Client: A tryptophan in a loop of my target, a YdhG-like domain-containing protein from Micrococcales, lies against the first helix of a minibinder.

The target: MTSTVDLYLDNLPDPWSRHTAEAVIIMIRESGALGEFIKWGSPYFSVNGRAVVKIHAAHDWIDVFFYRGSELRDPNELLGSEGKSSMRRVQIFRDQSVPDGVQDLIHQAIVHAERSGHSRDHE

The starting binder: MSEEEFDREYDYYYRLVRRFFREYGLGYSEHDVYLLLLYILYAGDYKPRRSIREKIREFLGERLFEAFKRYIQ

In silico complex, binder last:
């Protein structure tokens, strides 16, 4: 079944942007069963109704936003160091591949969102 | 700030930016909206890269960029 996120990828005109965003989305899908949506014109991923990651693909770069980015271990310093919110982003610039460590950040973000869910509801 | 609070703020600015384009009679894409959102969201909390500011000036021109900066105050 073709998702709205798959349609987003198909409609990206630039091959580098499409390939790179697809690589990130594959990492997300491999890391857990997330809800996938298009919000504000871009892919948006959630676990149990909680926002985890969103992506914007531009011609010259990809932004990968982590809603709880300030809470993640980031030994490769891929995320920005400042902000008033917990939101942080990884930027992937044209002609780069997805940096080492992005998959680990995605895994951590999913685990944090699952732990923050209302576990009482499972009792 | 919760994810829900962030999303409400993002949605507010998303609509504000689209309103700006419509009020000034501008054609725009979702990417154009995103560029102006980056300027808003990262100017106060997380500074945008210099090239993003330069791309906005190139896209809008100086006069409309100054108008946009005042529009979001």
């Amino acid at each position: 079944m073709t998702s709205t996120v798959d349609l987003y990828l198909d409609n990206l005109p630039d091959p580098w942007s499409r390939h790179t965003a697809e690589a990130v989305i594959i990492m997300i899908r491999e890391s857990g069963a997330l809800g996938e949506f298009i919000k504000w014109g871009s892919p948006y991923f959630s676990v149990n109704g909680r926002a985890v990651v969103k992506i914007h693909a531009a011609h010259d770069w990809i932004d990968v936003f982590f809603y709880r980015g300030s809470e993640l271990r980031d030994p490769n310093e891929l995320l920005g160091s400042e902000g008033k919110s917990s939101m942080r982003r990884v930027q992937i610039f044209r002609d780069q591949s997805v940096p080492d460590g992005v998959q680990d950040l995605i895994h951590q973000a999913i685990v944090h969102a699952e732990r923050s869910g209302h576990s009482r509801d499972h009792e | 700030m919760s994810e829900e609070e962030f999303d409400r703020e993002y949605d507010y600015y998303y609509r504000l930016v689209r309103r700006f384009f419509r009020e000034y009679g501008l054609g725009y894409s979702e990417h154009d909206v995103y560029l102006l959102l980056l300027y808003i969201l990262y100017a106060g909390d997380y500074k945008p890269r210099r090239s993003i500011r330069e791309k906005i000036r190139e896209f809008l021109g100086e006069r409309l960029f100054e108008a946009f900066k005042r529009y979001i105050q």

Consultant: That is the target's Trp40, surrounded by binder Asp7, Tyr10, Asp11 and Tyr14. The binder's second helix lies over the target's His56, Trp61 and Phe65. Every structure and effect here comes from a prediction of the interface, not from measurement.

Client: What does Y34H do in the binder's second helix?

Consultant: It is predicted to impair binding. Tyr34 rests on target His56 and Phe65 and hydrogen-bonds to Asp63. Histidine keeps only His56, probably lacking the reach for the others, although binder Leu38 now meets Phe65.

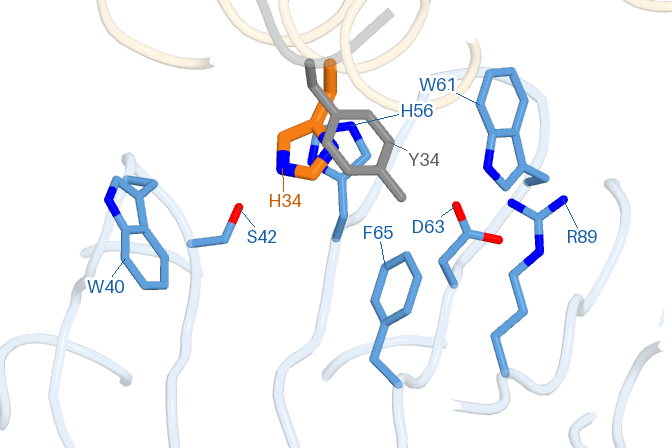
Y34H near target His56, Asp63 and Phe65, with the old side chain gray, the new one orange and target residues blue. Only one of the repeated predictions is pictured each time, with dashes for its possible hydrogen bonds; the text follows the consensus of the predictions, so the two can differ.

Client: And E3A, in the first helix?

Consultant: Predicted binding is about the same. Glu3 forms salt bridges with target Arg50 and Arg68, while alanine only touches Tyr67. Those charge pairs seem dispensable, though a new contact between binder Met1 and target Ser85 may compensate.

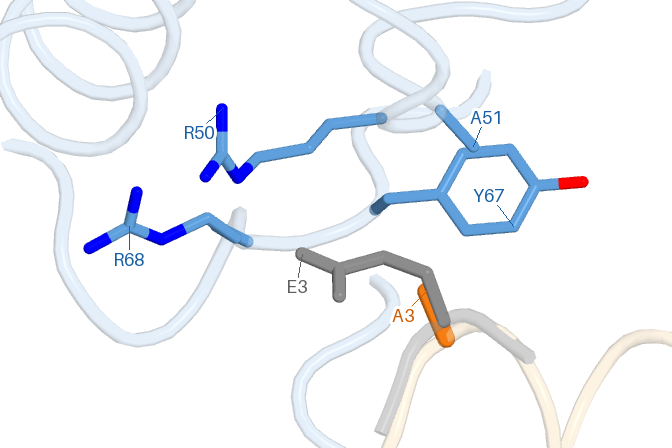
E3A with target Arg50, Ala51, Tyr67 and Arg68.

Client: What about Y14K/Y34D/D45E?

Consultant: The combination is predicted to impair binding severely, leaving no reliable placement. It replaces tyrosines lying on target Trp40 and Phe65 with charges, and lengthens the loop residue beside target Lys84. Lost aromatic packing is a plausible cause.

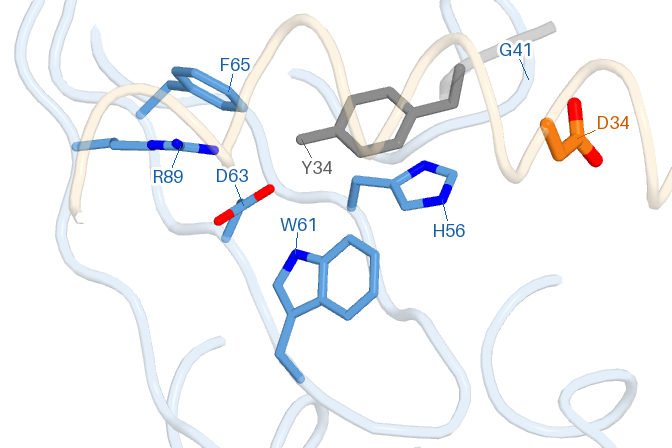
Y34D, overlaid on the earlier pose, near target His56, Asp63 and Phe65.

Client: How does the loop mutation R49Q fare?

Consultant: It makes no appreciable predicted difference. The hydrogen bond from Arg49 to target Gln91 goes, as does binder Tyr42's contact with target Arg89, so neither looks essential.

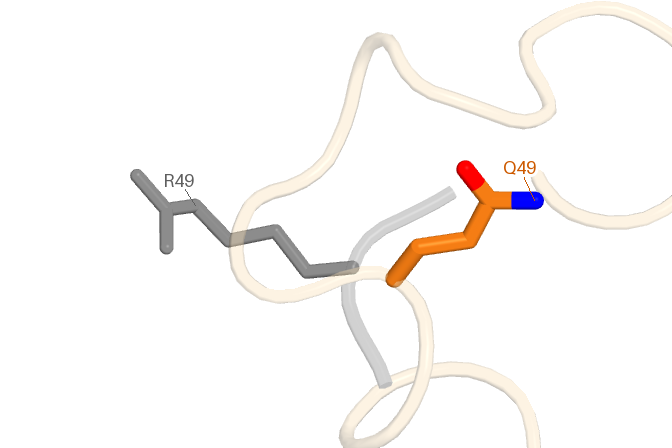
R49Q, with the old binder overlaid on the new pose and no target residue close enough to draw.

Client: And Y14E/H31D/R49D?

Consultant: This variant is predicted to impair binding greatly, and its position becomes uncertain. Acids replace side chains that meet target Trp40, His56, Trp61 and Gln91. Carboxylates may suit this largely aromatic surface poorly, but their effects cannot be separated.

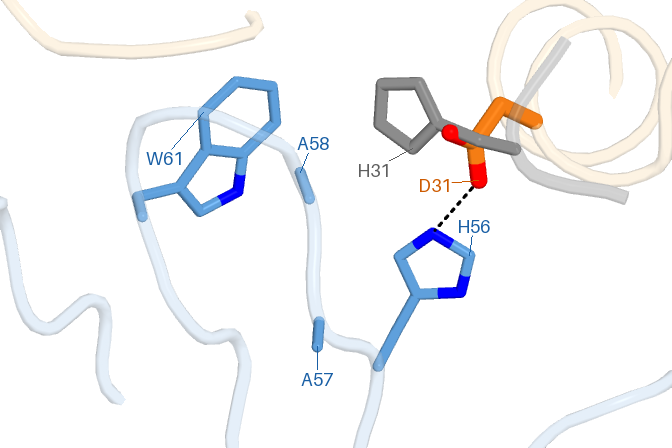
H31D near target His56, Ala57, Ala58 and Trp61.

Client: What happens with F6W/D11E/Y34T?

Consultant: Binding is predicted to be much impaired, with no dependable arrangement. The mutations enlarge the ring against target Ser85 and Met87, lengthen the acid bonded to Trp40, and remove the ring over Phe65. Any could contribute.

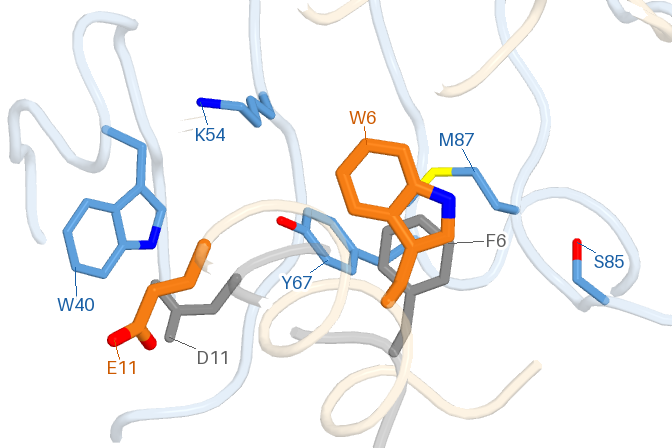
F6W and D11E with target Trp40, Ser85 and Met87.

Client: And E3L/E30H/D45W?

Consultant: They are predicted to impair binding, despite new contacts. Binder His30 hydrogen-bonds to the target's Trp40 loop and His56, and binder Trp45 spreads across target Phe65, Glu82 and Arg89. However, Leu3 cannot form salt bridges, the binder shifts, and its Asp7 loses a hydrogen bond to target Tyr44. The new contacts may come at the expense of overall fit.

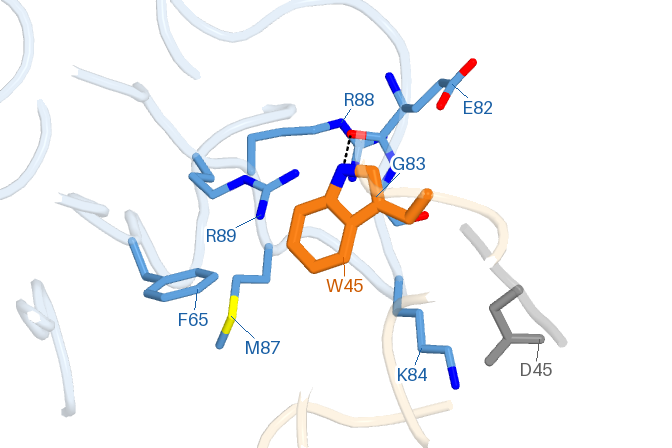
D45W near target Phe65, Glu82 and Arg89, with the old binder overlaid on the new pose.

Client: What about Y34E alone?

Consultant: By itself it is predicted to impair binding drastically, and no convincing complex forms. Glutamate removes the ring from target His56 and Phe65 and would put negative charge beside Asp63, where tyrosine can donate a hydrogen bond.

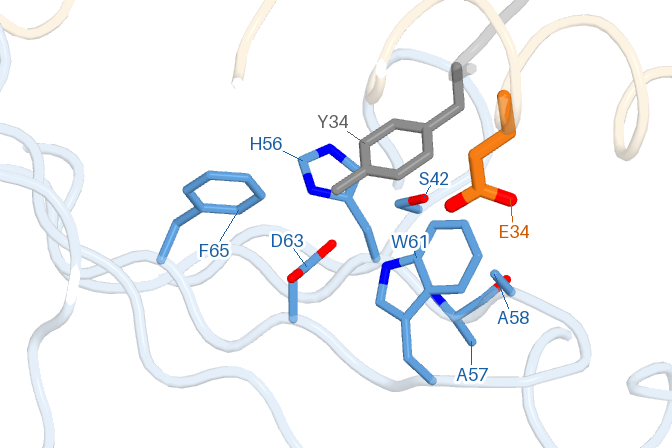
Y34E with target His56, Asp63 and Phe65.

Client: And E3D?

Consultant: It is predicted to improve binding, making this the best design so far. Aspartate gives up the salt bridges but hydrogen-bonds to target Ser85 and the backbone of Arg68, Ser86 and Met87. Binder Met1 also pairs with target Lys84, backbone to backbone. The shorter acid apparently fits these loops well enough to offset contacts lost at binder Asp7, His31 and Leu35.

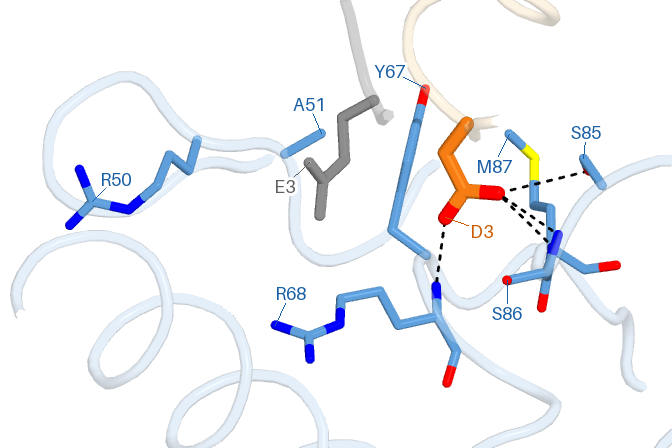
E3D with target Arg68, Ser85, Ser86 and Met87.

Client: From there, what does D3I/Y14M/E30Y do?

Consultant: It is predicted to impair binding heavily, with no clear docking position. Isoleucine cannot make Asp3's side-chain hydrogen bonds, methionine lacks Tyr14's hydroxyl for the target's Gly41 backbone, and tyrosine adds bulk beside that glycine. The variant does not show which matters most.

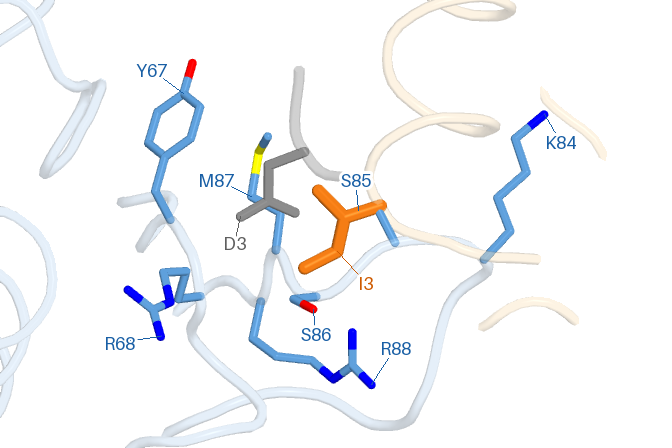
D3I, overlaid on the earlier pose, near target Arg68, Ser85, Ser86 and Met87.

Client: And H31F/R53E/L64D?

Consultant: Together they are predicted to improve binding, and all three carry forward. His31 touches target Ala57 and Ala58, and phenylalanine extends that patch to Leu12, Pro13 and His59. Binder positions 53 and 64, in the third and fourth helices, make no lasting target contact before or after. Added nonpolar packing is a plausible explanation, but H31F is not tested alone.

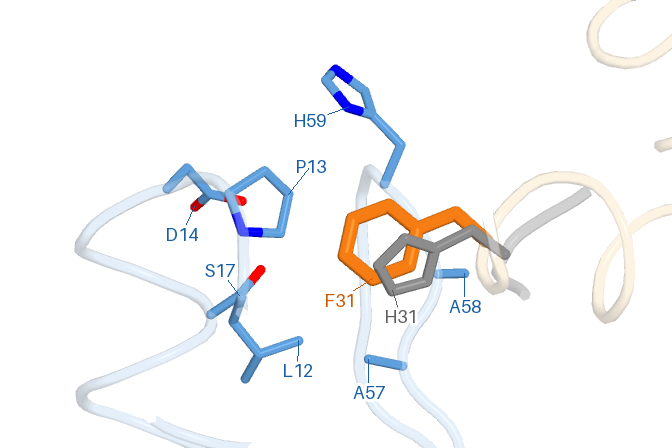
H31F with target Leu12, Pro13, Ala57, Ala58 and His59.

Client: How about L35I, in the second helix?

Consultant: Predicted binding holds steady, so leucine stays. Leu35 only grazes target Trp61, whereas isoleucine settles against it, as does binder Ile52, without evident benefit.

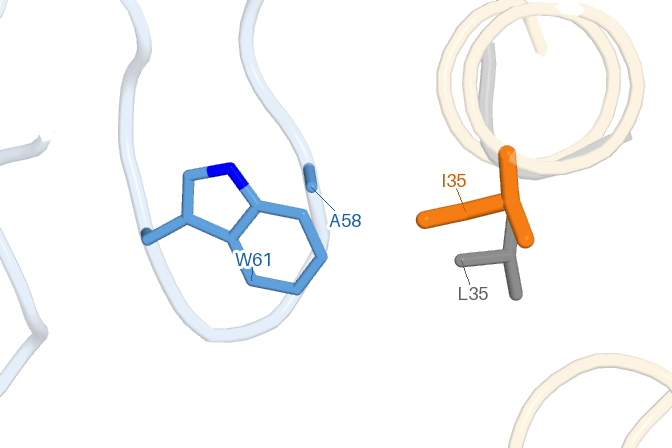
L35I beside target Ala58 and Trp61.

Client: And K55L, in the third helix?

Consultant: This mutation is predicted to improve binding and joins the best design so far. Leucine forfeits lysine's salt bridge with target Asp60 but stays on Trp61. Binder Leu35 now meets target His59 and Trp61, and binder Arg49 reaches Phe93, while binder Tyr42 leaves Phe65. A nonpolar cluster around the indole seems worth more than the charge pair.

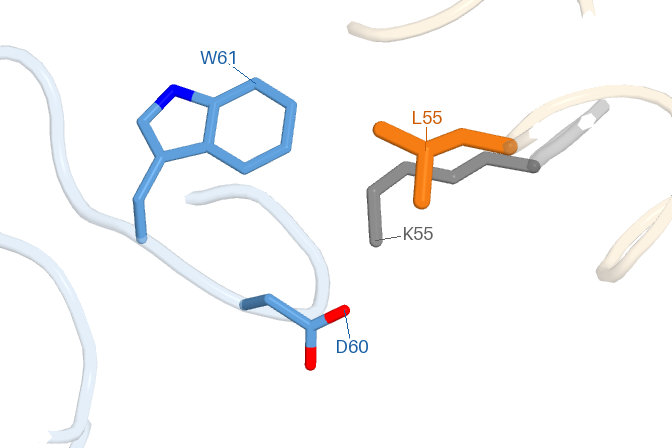
K55L beside target Asp60 and Trp61.

Client: What about F6P/Y10F/R50I?

Consultant: The prediction is that they impair binding sharply, leaving the placement unresolved. Proline replaces a ring on target Ser85 and may distort the first helix. Binder Tyr10, against target Trp40 and His56, loses its hydroxyl, while binder Arg50 only brushes Asp60 to begin with. Proline is a suspect, but unproven.

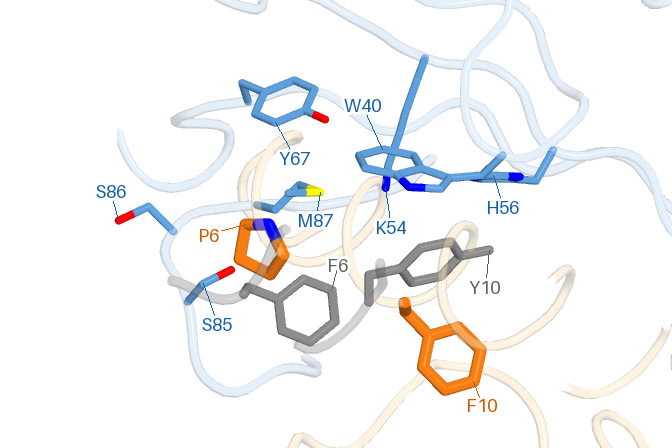
Y10F and F6P, overlaid on the earlier pose, near target Trp40, His56 and Ser85.

Client: What does L35I do now that Leu55 is present?

Consultant: Again predicted binding is essentially unchanged, and leucine remains. Isoleucine keeps target Trp61 but loses His59, while binder Tyr42 picks up Phe65 and Glu82. Either aliphatic shape appears adequate.

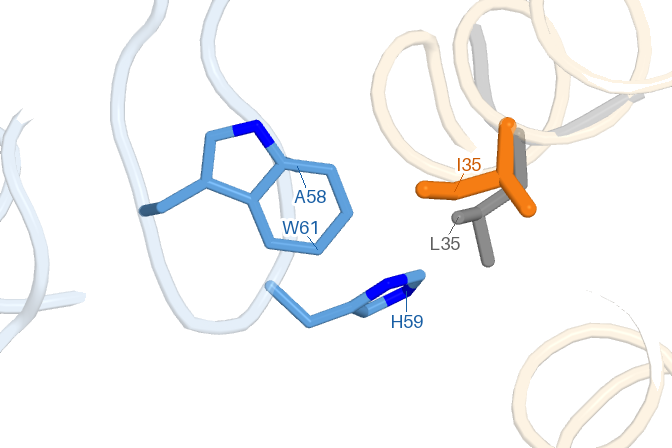
L35I with target Ala58, His59 and Trp61.

Client: And D7Y/Y14L/Y34R?

Consultant: They are predicted to impair binding profoundly, with no trustworthy complex. The variant removes Asp7's salt bridge with target Lys54 and hydrogen bond to Tyr67, along with the rings on Trp40 and Phe65. Arginine could in principle pair with target Asp63, but nothing suggests it makes up for those losses.

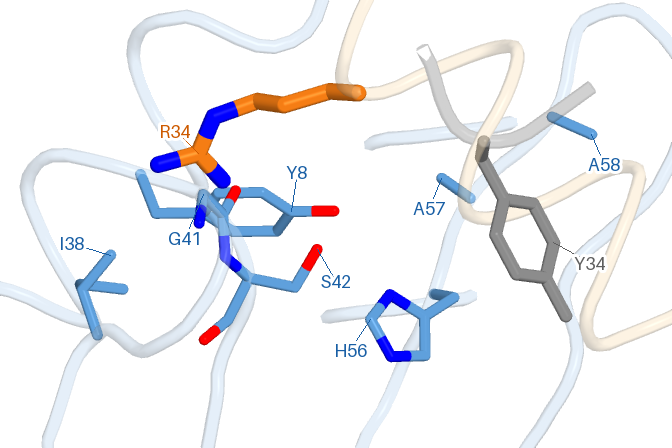
Y34R, overlaid on the earlier pose, near target Gly41, Ser42 and His56.

Client: What about S2L, near the binder's amino terminus?

Consultant: It is predicted to impair binding. Ser2 hardly touches target Ser85, and leucine finds no stable partner. Yet binder Met1 loses target Lys84, and Asp3 loses the Arg68 backbone, although Asp7 regains target Tyr44. Serine may help position its neighbors.

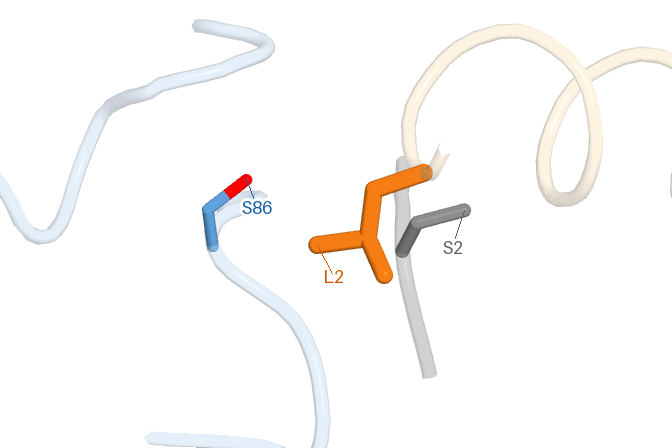
S2L near target Ser86.

Client: And K47M, in a binder loop?

Consultant: That is predicted to impair binding substantially, and the binder no longer docks with confidence. Lys47 has no persistent target contact, so the contacts do not explain this.

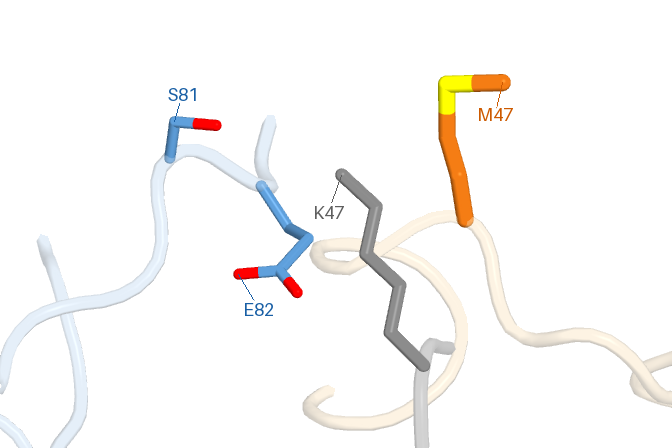
K47M, overlaid on the earlier pose, near target Ser81 and Glu82.

Client: Which design is best overall?

Consultant: The one carrying E3D/H31F/R53E/K55L/L64D, which is predicted to bind far better than the start, with a confidently modelled interface.

Its sequence: MSDEEFDREYDYYYRLVRRFFREYGLGYSEFDVYLLLLYILYAGDYKPRRSIEELIREFLGERDFEAFKRYIQ

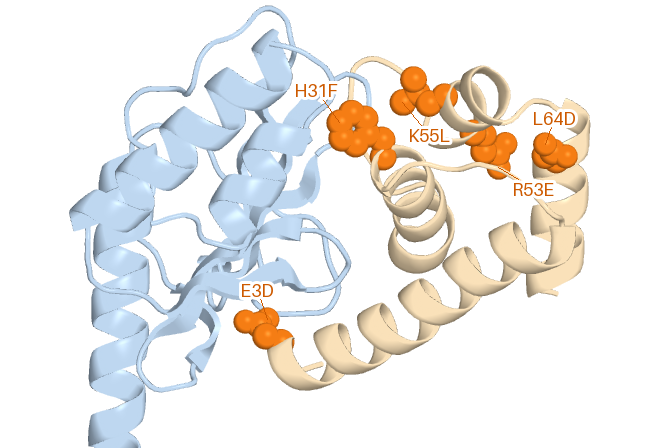
The whole final complex, with the target pale blue, the binder pale orange and side chains that differ from the start as orange spheres.

Client: So what does this target want from a binder?

Consultant: The predictions favor tyrosine at binder position 34, covering target His56 and Phe65 while hydrogen-bonding to Asp63. They favor a short acid at position 3 for the target's Ser85 loop, and aliphatic side chains at 35 and 55 against Trp61. Phe31 appears to suit the target's Leu12, Pro13 and Ala58 patch, though it arrives with other mutations. Around target Trp40, the best design retains Asp7, Tyr10, Asp11 and Tyr14, whose individual contributions are untested.

The predictions argue against replacing binder Tyr34, especially with an acid, and against leucine at 2 or methionine at 47, although the original residues there have little or no target contact. Salt bridges to target Arg50, Arg68 and Asp60 appear expendable, and extra contacts that come with a shifted binder need not improve predicted binding.